Editing a nanobody against a Lysobacter DUF7336 protein

The target is a DUF7336 domain-containing protein from Lysobacter.

Target sequence: MSKVFILHHLHVVPGGDEDVKLLGVYNSDSRAREAVARFNKQLGFRDLPGIVAPGSETVEGFHITEYELDEDVQGWADGYVSG

Starting nanobody, numbered sequentially along the chain: QVKLEESGGGLVQAGRSLRLSCAASEHIYSLSAMGWFRQAPGKERESVAVIRIIFDEISYADSVKGRFTISRDNAKKTLYLQMNSLKPEDTAVYYCAAIRRGSRTFDSWGQGTQVTVSS

A model of the two together, with the target as the first chain:
């Protein structure tokens, strides 16, 4: 019922690691987009200032992800990482 | 790169269902995303369903929401696409694709499996 919107920024650094920053948790998409407008002018974010569309073939930039409050996310079978 | 091998395509009547499978050569947690894309003759490839593993986020194209479901079995290194209520407009070659951790875009693609929906 209640939804939250989590804002991350993803940057692939030289050497191929991912730098993923949690920037905030918001109660609406519009609030998260307002936050992007605050962050995307700052050093470290302004070189990748866009919001990545859900179906995009690329990864770098801002990600706004919707989650249901108090709901488990789907897709996990267990907590193990197996090779 | 990651080897991806699709199966489950075929000819099906409109309104029926198909399940596509994609076997990966690597553990899914070595990937930042997996997804299904499709390309109809004379059209550009479009995303159908994507899991962004880093964020545990699933997204669907508007045209398939409520009809298609993406899922995975990590133990089998397999991604699935359950396609219900198929329409002739869903006719296309369906590709499994993946982003390895550290890559900036989908860099691994399967050979594709044909889905044909007859009216």
């Amino acid at each position: 019922m209640s939804k939250v919107f989590i804002l991350h920024h993803l940057h692939v650094v030289p050497g191929g690691d991912e730098d993923v920053k949690l920037l905030g948790v918001y109660n609406s998409d519009s609030r998260a987009r307002e936050a992007v407008a605050r962050f995307n002018k700052q050093l470290g974010f302004r070189d990748l200032p866009g919001i990545v569309a859900p179906g995009s073939e690329t990864v770098e930039g801002f990600h706004i992800t919707e989650y249901e409050l108090d709901e488990d996310v789907q897709g996990w079978a267990d907590g193990y990482v197996s090779g | 790169q990651v080897k991806l091998e699709e199966s489950g395509g075929g000819l099906v009547q409109a309104g029926r269902s198909l399940r596509l499978s994609c076997a990966a050569s690597e553990h899914i947690y070595s990937l930042s995303a997996m997804g299904w894309f499709r390309q109809a003759p004379g059209k550009e490839r479009e995303s159908v369903a994507v899991i962004r593993i880093i964020f545990d986020e699933i997204s669907y194209a508007d045209s398939v929401k409520g009809r298609f479901t993406i899922s995975r079995d990590n133990a089998k290194k397999t991604l699935y696409l359950q396609m219900n209520s198929l329409k002739p407009e869903d006719t296309a070659v369906y590709y499994c694709a993946a982003i390895r951790r550290g890559s900036r875009t989908f860099d691994s693609w399967g050979q594709g499996t044909q889905v044909t929906v007859s009216s």

All structures here are computed rather than measured, so every effect on binding is a prediction.

The first candidate changes binder Ser59 to Thr and Gly102 to Phe. Ser59 hydrogen-bonds to the backbone of target Pro54, and Gly102 uses its own backbone to bond to target Glu18. The candidate is expected to be a weaker binder than the starting design, which remains the baseline, the best design to date. No reliable complex emerges. A bulky ring may not suit a loop position held by glycine, but either edit could be responsible.

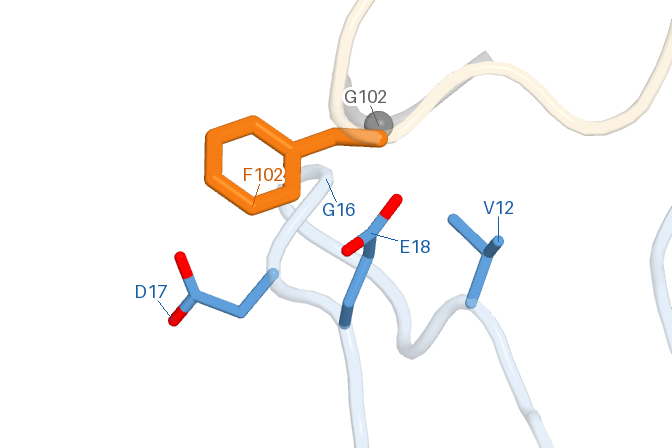
Gly102 to Phe near target Val12 and Glu18, with the old side chain gray, the new one orange and target residues blue. Dashes in these pictures mark polar contacts in a single prediction; the discussion ignores those that don't recur across predictions.

Next, in the binder's CDR3, Ser103 goes to Arg and Arg104 to Lys. Ser103 only grazes target Val12 and Val59, while Arg104 rests on Val12, bonds to both valines' backbones and forms a salt bridge with target Glu60. Computed binding goes up, and this becomes the baseline. Arg103 remains peripheral, and Lys104 keeps everything except the bond to Val12. The contacts do not explain the gain, though added positive charge may suit this acidic surface.

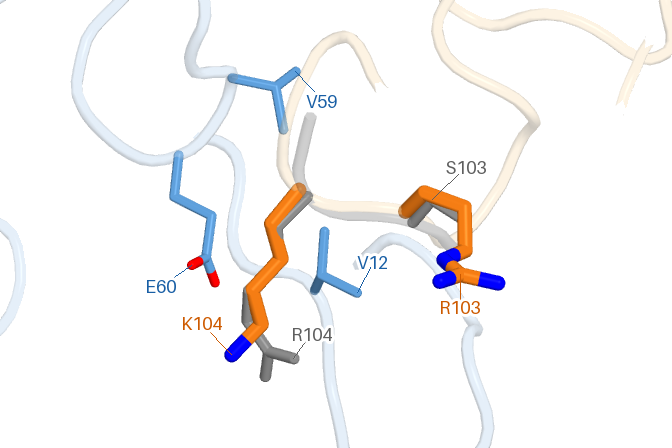
Ser103 to Arg and Arg104 to Lys beside target Val12, Val59 and Glu60.

Binder Tyr29, which lies against target Trp76 and bonds to the Gly75 backbone, is changed to Asp, along with Phe106 to Leu. Phe106 touches target Glu57 and pairs with its backbone. Predicted binding is about the same, so neither edit is kept. Both replacements still touch those partners, Trp76 and Glu57, and binder Asp56 and Arg72 take over the bonding to Gly75. Neither ring seems essential.

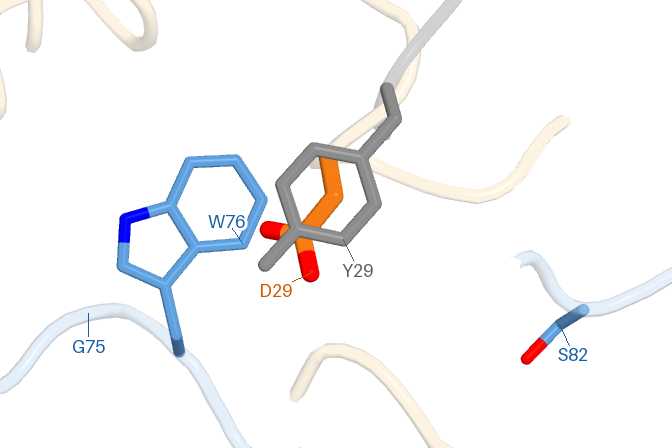
Tyr29 to Asp near target Gly75 and Trp76.

The following candidate combines Val50 to Ala, Phe55 to Leu and Phe106 to Trp. Binder Val50 brushes target Gly55, Phe106 meets target Glu57, and Phe55, in CDR2, sits against the target's strand residues His8, Leu10, Val20 and His63. The combination is computed to be unfavorable and is dropped. Its placement is uncertain, but leucine plausibly covers that patch less well than a flat ring.

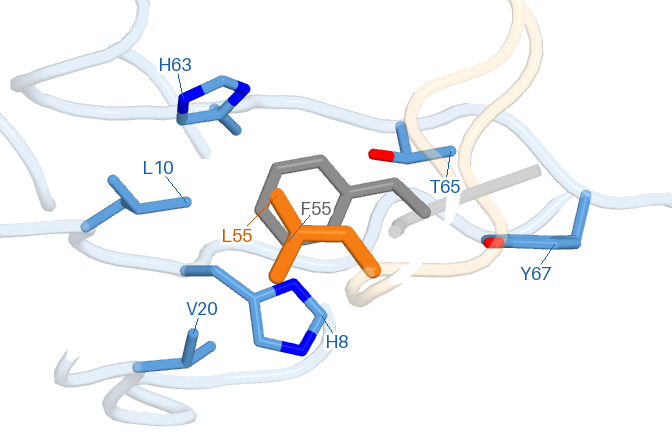
Phe55 to Leu among target His8, Leu10, Val20 and His63.

Now His27 goes to Ser, Arg52 to Ser and Ile54 to His. Binder Arg52 bonds to the backbone of target Ser56 and Thr58. His27 lightly touches target Ser82, and Ile54 skims target Leu10, Glu18 and Val20. This candidate is inferior by the score and is set aside. Without a dependable structure, the cause is unclear, although all three edits put polar side chains at the interface.

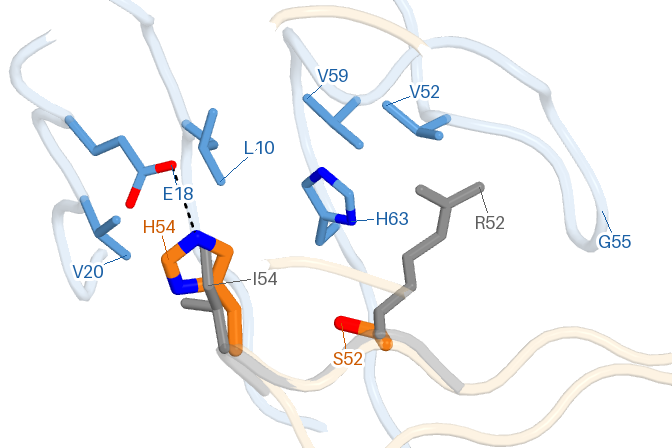
Arg52 to Ser and Ile54 to His near target Leu10, Val20 and His63.

Another candidate carries Val50 to Thr, Phe55 to Ser and Gly102 to Arg, at the binder positions facing target Gly55, the His8 patch and Glu18, respectively. Computed binding goes down sharply, and the baseline stands. The model cannot place this binder confidently. Serine would leave the patch largely uncovered, though the other edits may contribute.

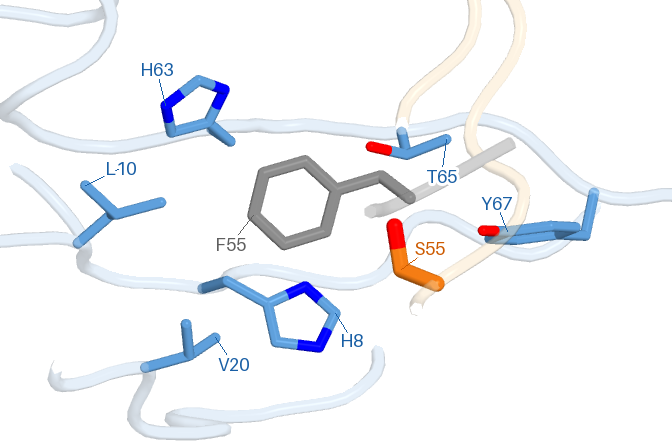
Phe55 to Ser facing target His8, Leu10, Val20 and His63.

Tyr29 to Asp returns, now with Arg52 to Val and Glu57 to Lys. In the baseline, binder Tyr29 contacts target Gly75 and Trp76, Arg52 bonds to target Ser56 and Thr58, and binder Glu57 leans on target Thr65. The set is predicted to boost binding and becomes the baseline. Asp29 stays against Trp76 and bonds to the target's Ala77 backbone. Binder Val52 settles against target His63, while Lys57 bonds to His63 and the backbone of target Val52. Lysine's long reach and hydrogen-bond donors probably suit this spot, but the three edits share the credit.

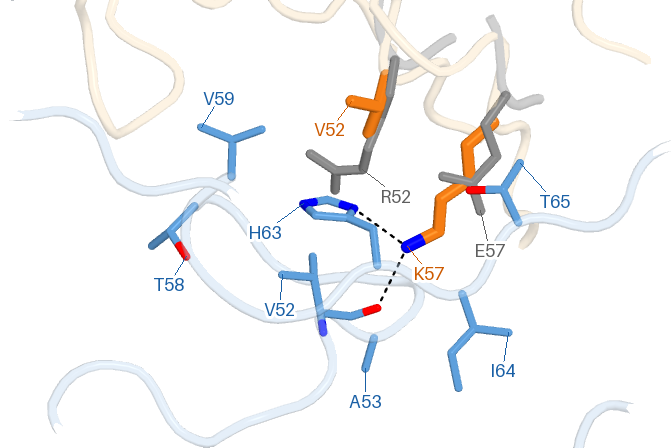
Arg52 to Val and Glu57 to Lys near target Val52, His63 and Thr65.

From there, Asp29 goes to Tyr, Asp56 to Gly and Arg101 to Ala. Binder Asp29 contacts target Trp76 and Ala77, Asp56 touches target Val73, and Arg101 forms a salt bridge with target Glu18. The result is expected to be a weaker binder and is discarded. No trustworthy pose is found. Alanine cannot make the salt bridge, which is one possible cause.

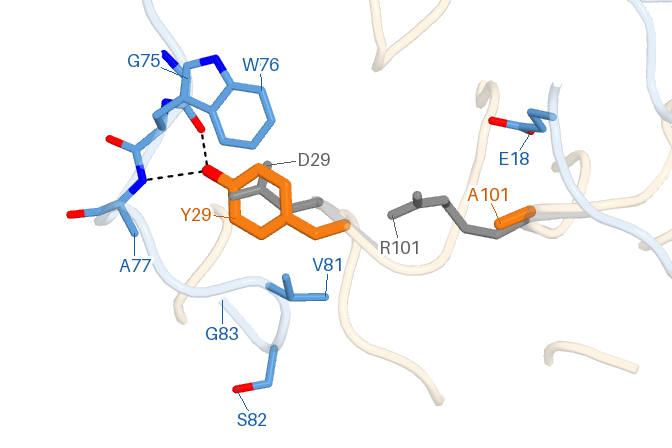
Asp29 to Tyr and Arg101 to Ala, with target Glu18, Trp76 and Ala77.

The next edits are Ser30 to Tyr and Lys104 to Leu. Binder Ser30 touches target Ser82, and Lys104 contacts target Val12, Val59 and Glu60. They are predicted to diminish binding, so the baseline holds. Tyr30 adds a hydrogen bond to Ser82, but Leu104 loses both the salt bridge to Glu60 and the backbone pairing with Val59. Those losses may outweigh the new bond.

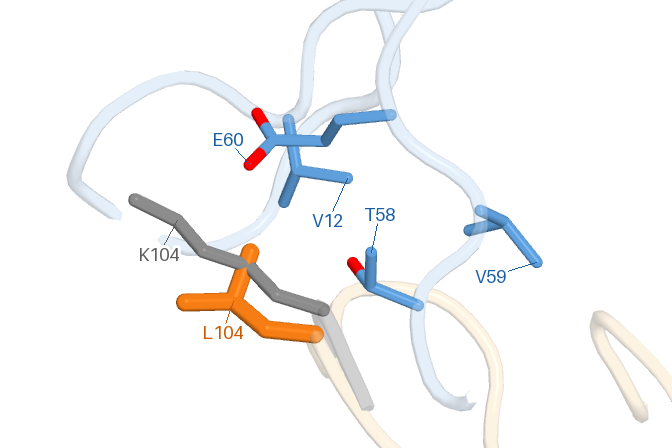
Lys104 to Leu beside target Val12, Val59 and Glu60.

Asp29 to Asn is then paired with Phe55 to Trp. Binder Asp29 meets target Trp76 and Ala77, while Phe55 covers target His8, Val20 and His63 and bonds through its backbone to target Tyr67. The score is essentially level, and the edits are not adopted. Trp55 preserves those contacts and adds a hydrogen bond to His8, suggesting room for a larger aromatic ring. Asn29 trades the Ala77 bond for contact with target Val81, and the binder's framework loses contact with target Glu57.

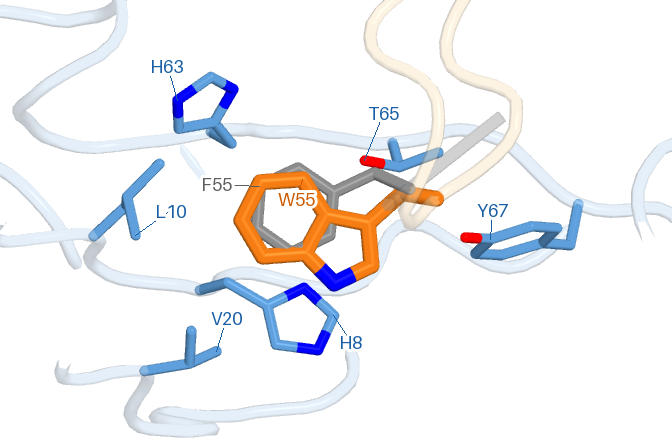
Phe55 to Trp among target His8, Val20, His63 and Tyr67.

Another pairing is Asp29 to Tyr with Phe106 to Asn, altering the binder's contacts with target Trp76, Ala77 and Glu57. It is computed to be strongly unfavorable and is rejected. No convincing complex forms in the model. Since earlier baselines accommodate Tyr29, suspicion falls more on the loss of a hydrophobic side chain at 106.

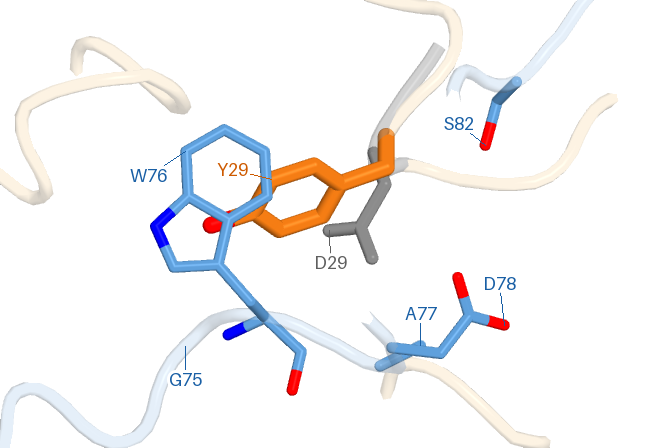
Asp29 to Tyr, overlaid on the baseline pose, near target Trp76 and Ala77.

Within CDR3, Arg103 goes to Gly and Phe106 to Glu. Binder Arg103 has only glancing contact with target Val12 and Val59, and Phe106 lies along target Glu57. This candidate is far inferior by the score and goes no further. Its pose is unresolved, but a glutamate beside target Glu57 would likely be repelled, and glycine may loosen the loop.

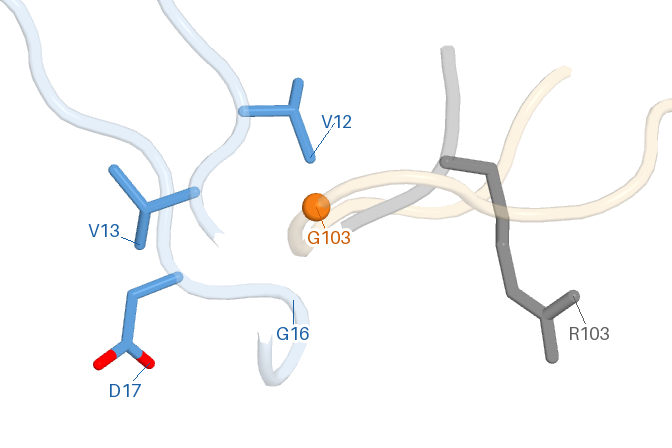
Arg103 to Gly, overlaid on the baseline pose, near target Val12 and Gly16.

Binder Ser30, next to target Ser82, is changed to Tyr, and Phe55, on the His8 patch, to Lys. Computed binding drops steeply, leaving the baseline in place. The model offers no firm docking. A flexible, charged side chain is probably a poor match for the target's Val20 and histidine rings.

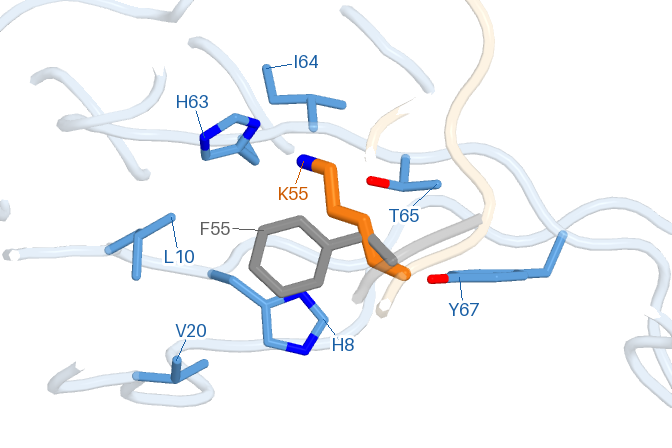
Phe55 to Lys, overlaid on the baseline pose, facing target His8, Val20 and His63.

Phe55 to Ile comes next, with Lys57 to Met. Both binder residues meet target His63, Phe55 by packing and Lys57 by a hydrogen bond. The pair is expected to make a much weaker binder and is not retained. No pose can be trusted, but methionine lacks lysine's donors, and isoleucine, though hydrophobic, lacks a flat face.

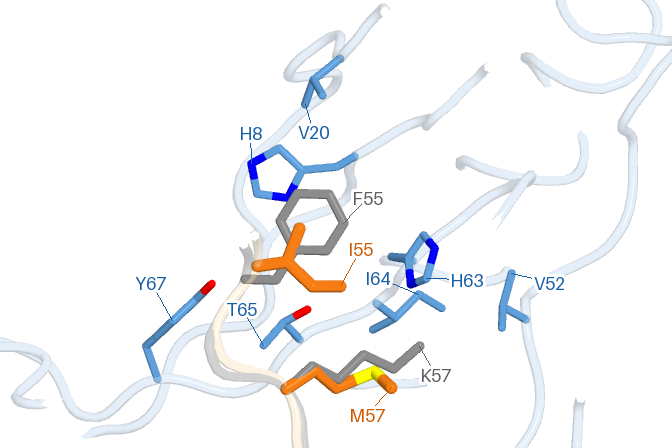
Phe55 to Ile and Lys57 to Met, overlaid on the baseline pose, near target His8, His63 and Thr65.

A further candidate takes Ser59 to Ile and Lys104 to Ser. Binder Ser59 touches target Pro54, and Lys104 holds its salt bridge to target Glu60. Predicted binding hardly moves, and the baseline is unchanged. Ile59 reaches target Ala53 as well, while the framework loses contacts with target Gly55 and Glu57. Ser104 gives up the salt bridge but keeps the backbone pairing with target Val59 and adds a bond to target Thr58. Comparison with Leu104 suggests that this pairing may matter more than charge.

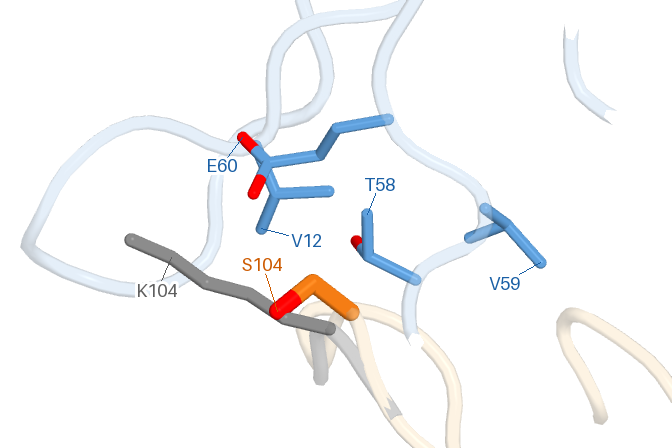
Lys104 to Ser beside target Thr58, Val59 and Glu60.

Then come Phe55 to Val, Ser59 to Phe and Ile99 to Phe, at binder positions touching the target's His8 patch, Pro54 and Val59, respectively. Together they are predicted to diminish binding greatly, and they are abandoned. The arrangement of the complex is uncertain. Valine may underfill the patch, and the new rings may crowd the target's loop.

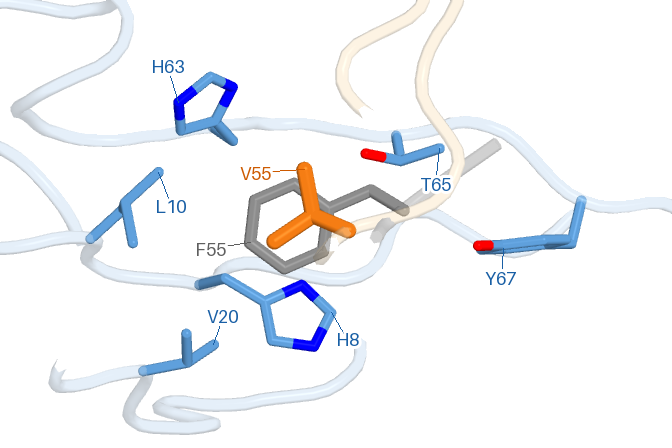
Phe55 to Val facing target His8, Val20 and His63.

Ala33 to Thr is tried with Phe106 to Leu. Binder Ala33 has no consistent target contact, whereas Phe106 sits against target Glu57. This candidate is superior by the score and becomes the baseline. Thr33 just reaches target Val59, and Leu106 keeps the Glu57 contacts. Binder Val50, Phe55 and Ile99 gain contacts with target Gly55, Leu10 and Thr58, respectively, although Lys57 loses its bond to target Val52. A snugger overall fit may be the reason, but neither edit is tested alone.

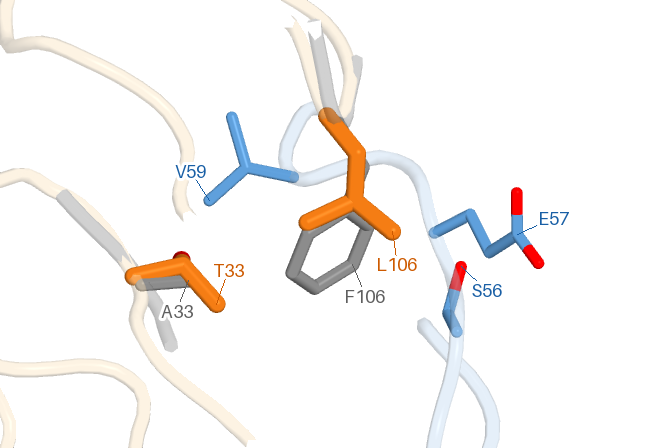
Ala33 to Thr and Phe106 to Leu near target Glu57 and Val59.

Binder Asp56, which rests against target Val73, is changed to Ser. The edit is computed to be favorable and is kept. Ser56 gives up the Val73 contact and hydrogen-bonds to target Trp76. A small, neutral hydroxyl probably suits these nonpolar neighbors better than a carboxylate does.

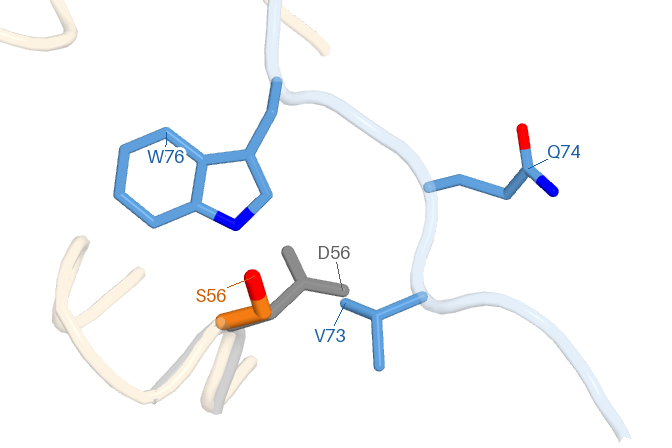
Asp56 to Ser near target Val73 and Trp76.

This design is the best overall. It is expected to be a much stronger binder than the start, with moderate confidence in its modeled interface.

Final sequence: QVKLEESGGGLVQAGRSLRLSCAASEHIDSLSTMGWFRQAPGKERESVAVIVIIFSKISYADSVKGRFTISRDNAKKTLYLQMNSLKPEDTAVYYCAAIRRGRKTLDSWGQGTQVTVSS

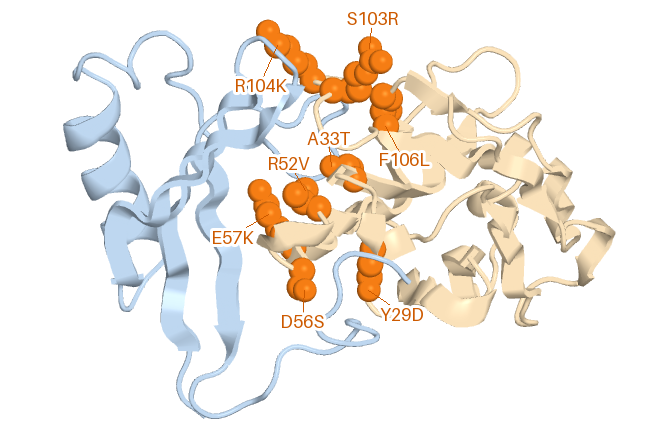
The final complex, with the target pale blue, the binder pale orange and side chains that differ from the start as orange spheres.

The predictions favor an aromatic ring at binder position 55, covering target His8, Leu10, Val20 and His63. Phe and Trp both appear to fit, while every candidate with a nonaromatic residue there fares worse, always alongside other edits. Nearby, the favored combination is Val52 and Lys57 against target His63, with Asp29 and a small, neutral Ser56 at target Trp76.

In CDR3, the models favor backbone bonds from binder positions 102, 104 and 106 to target Glu18, Val59 and Glu57. Lys104 and Arg101 complement the acidic surface, as does framework Arg45 at target Glu57, though Ser is tolerated at 104. Position 106 appears to want Leu or Phe, with Leu favored in company with Thr33. The predictions argue, less firmly because the edits come in groups, against bulky replacements for Gly102, Leu at 104, and polar, acidic or oversized side chains at 106.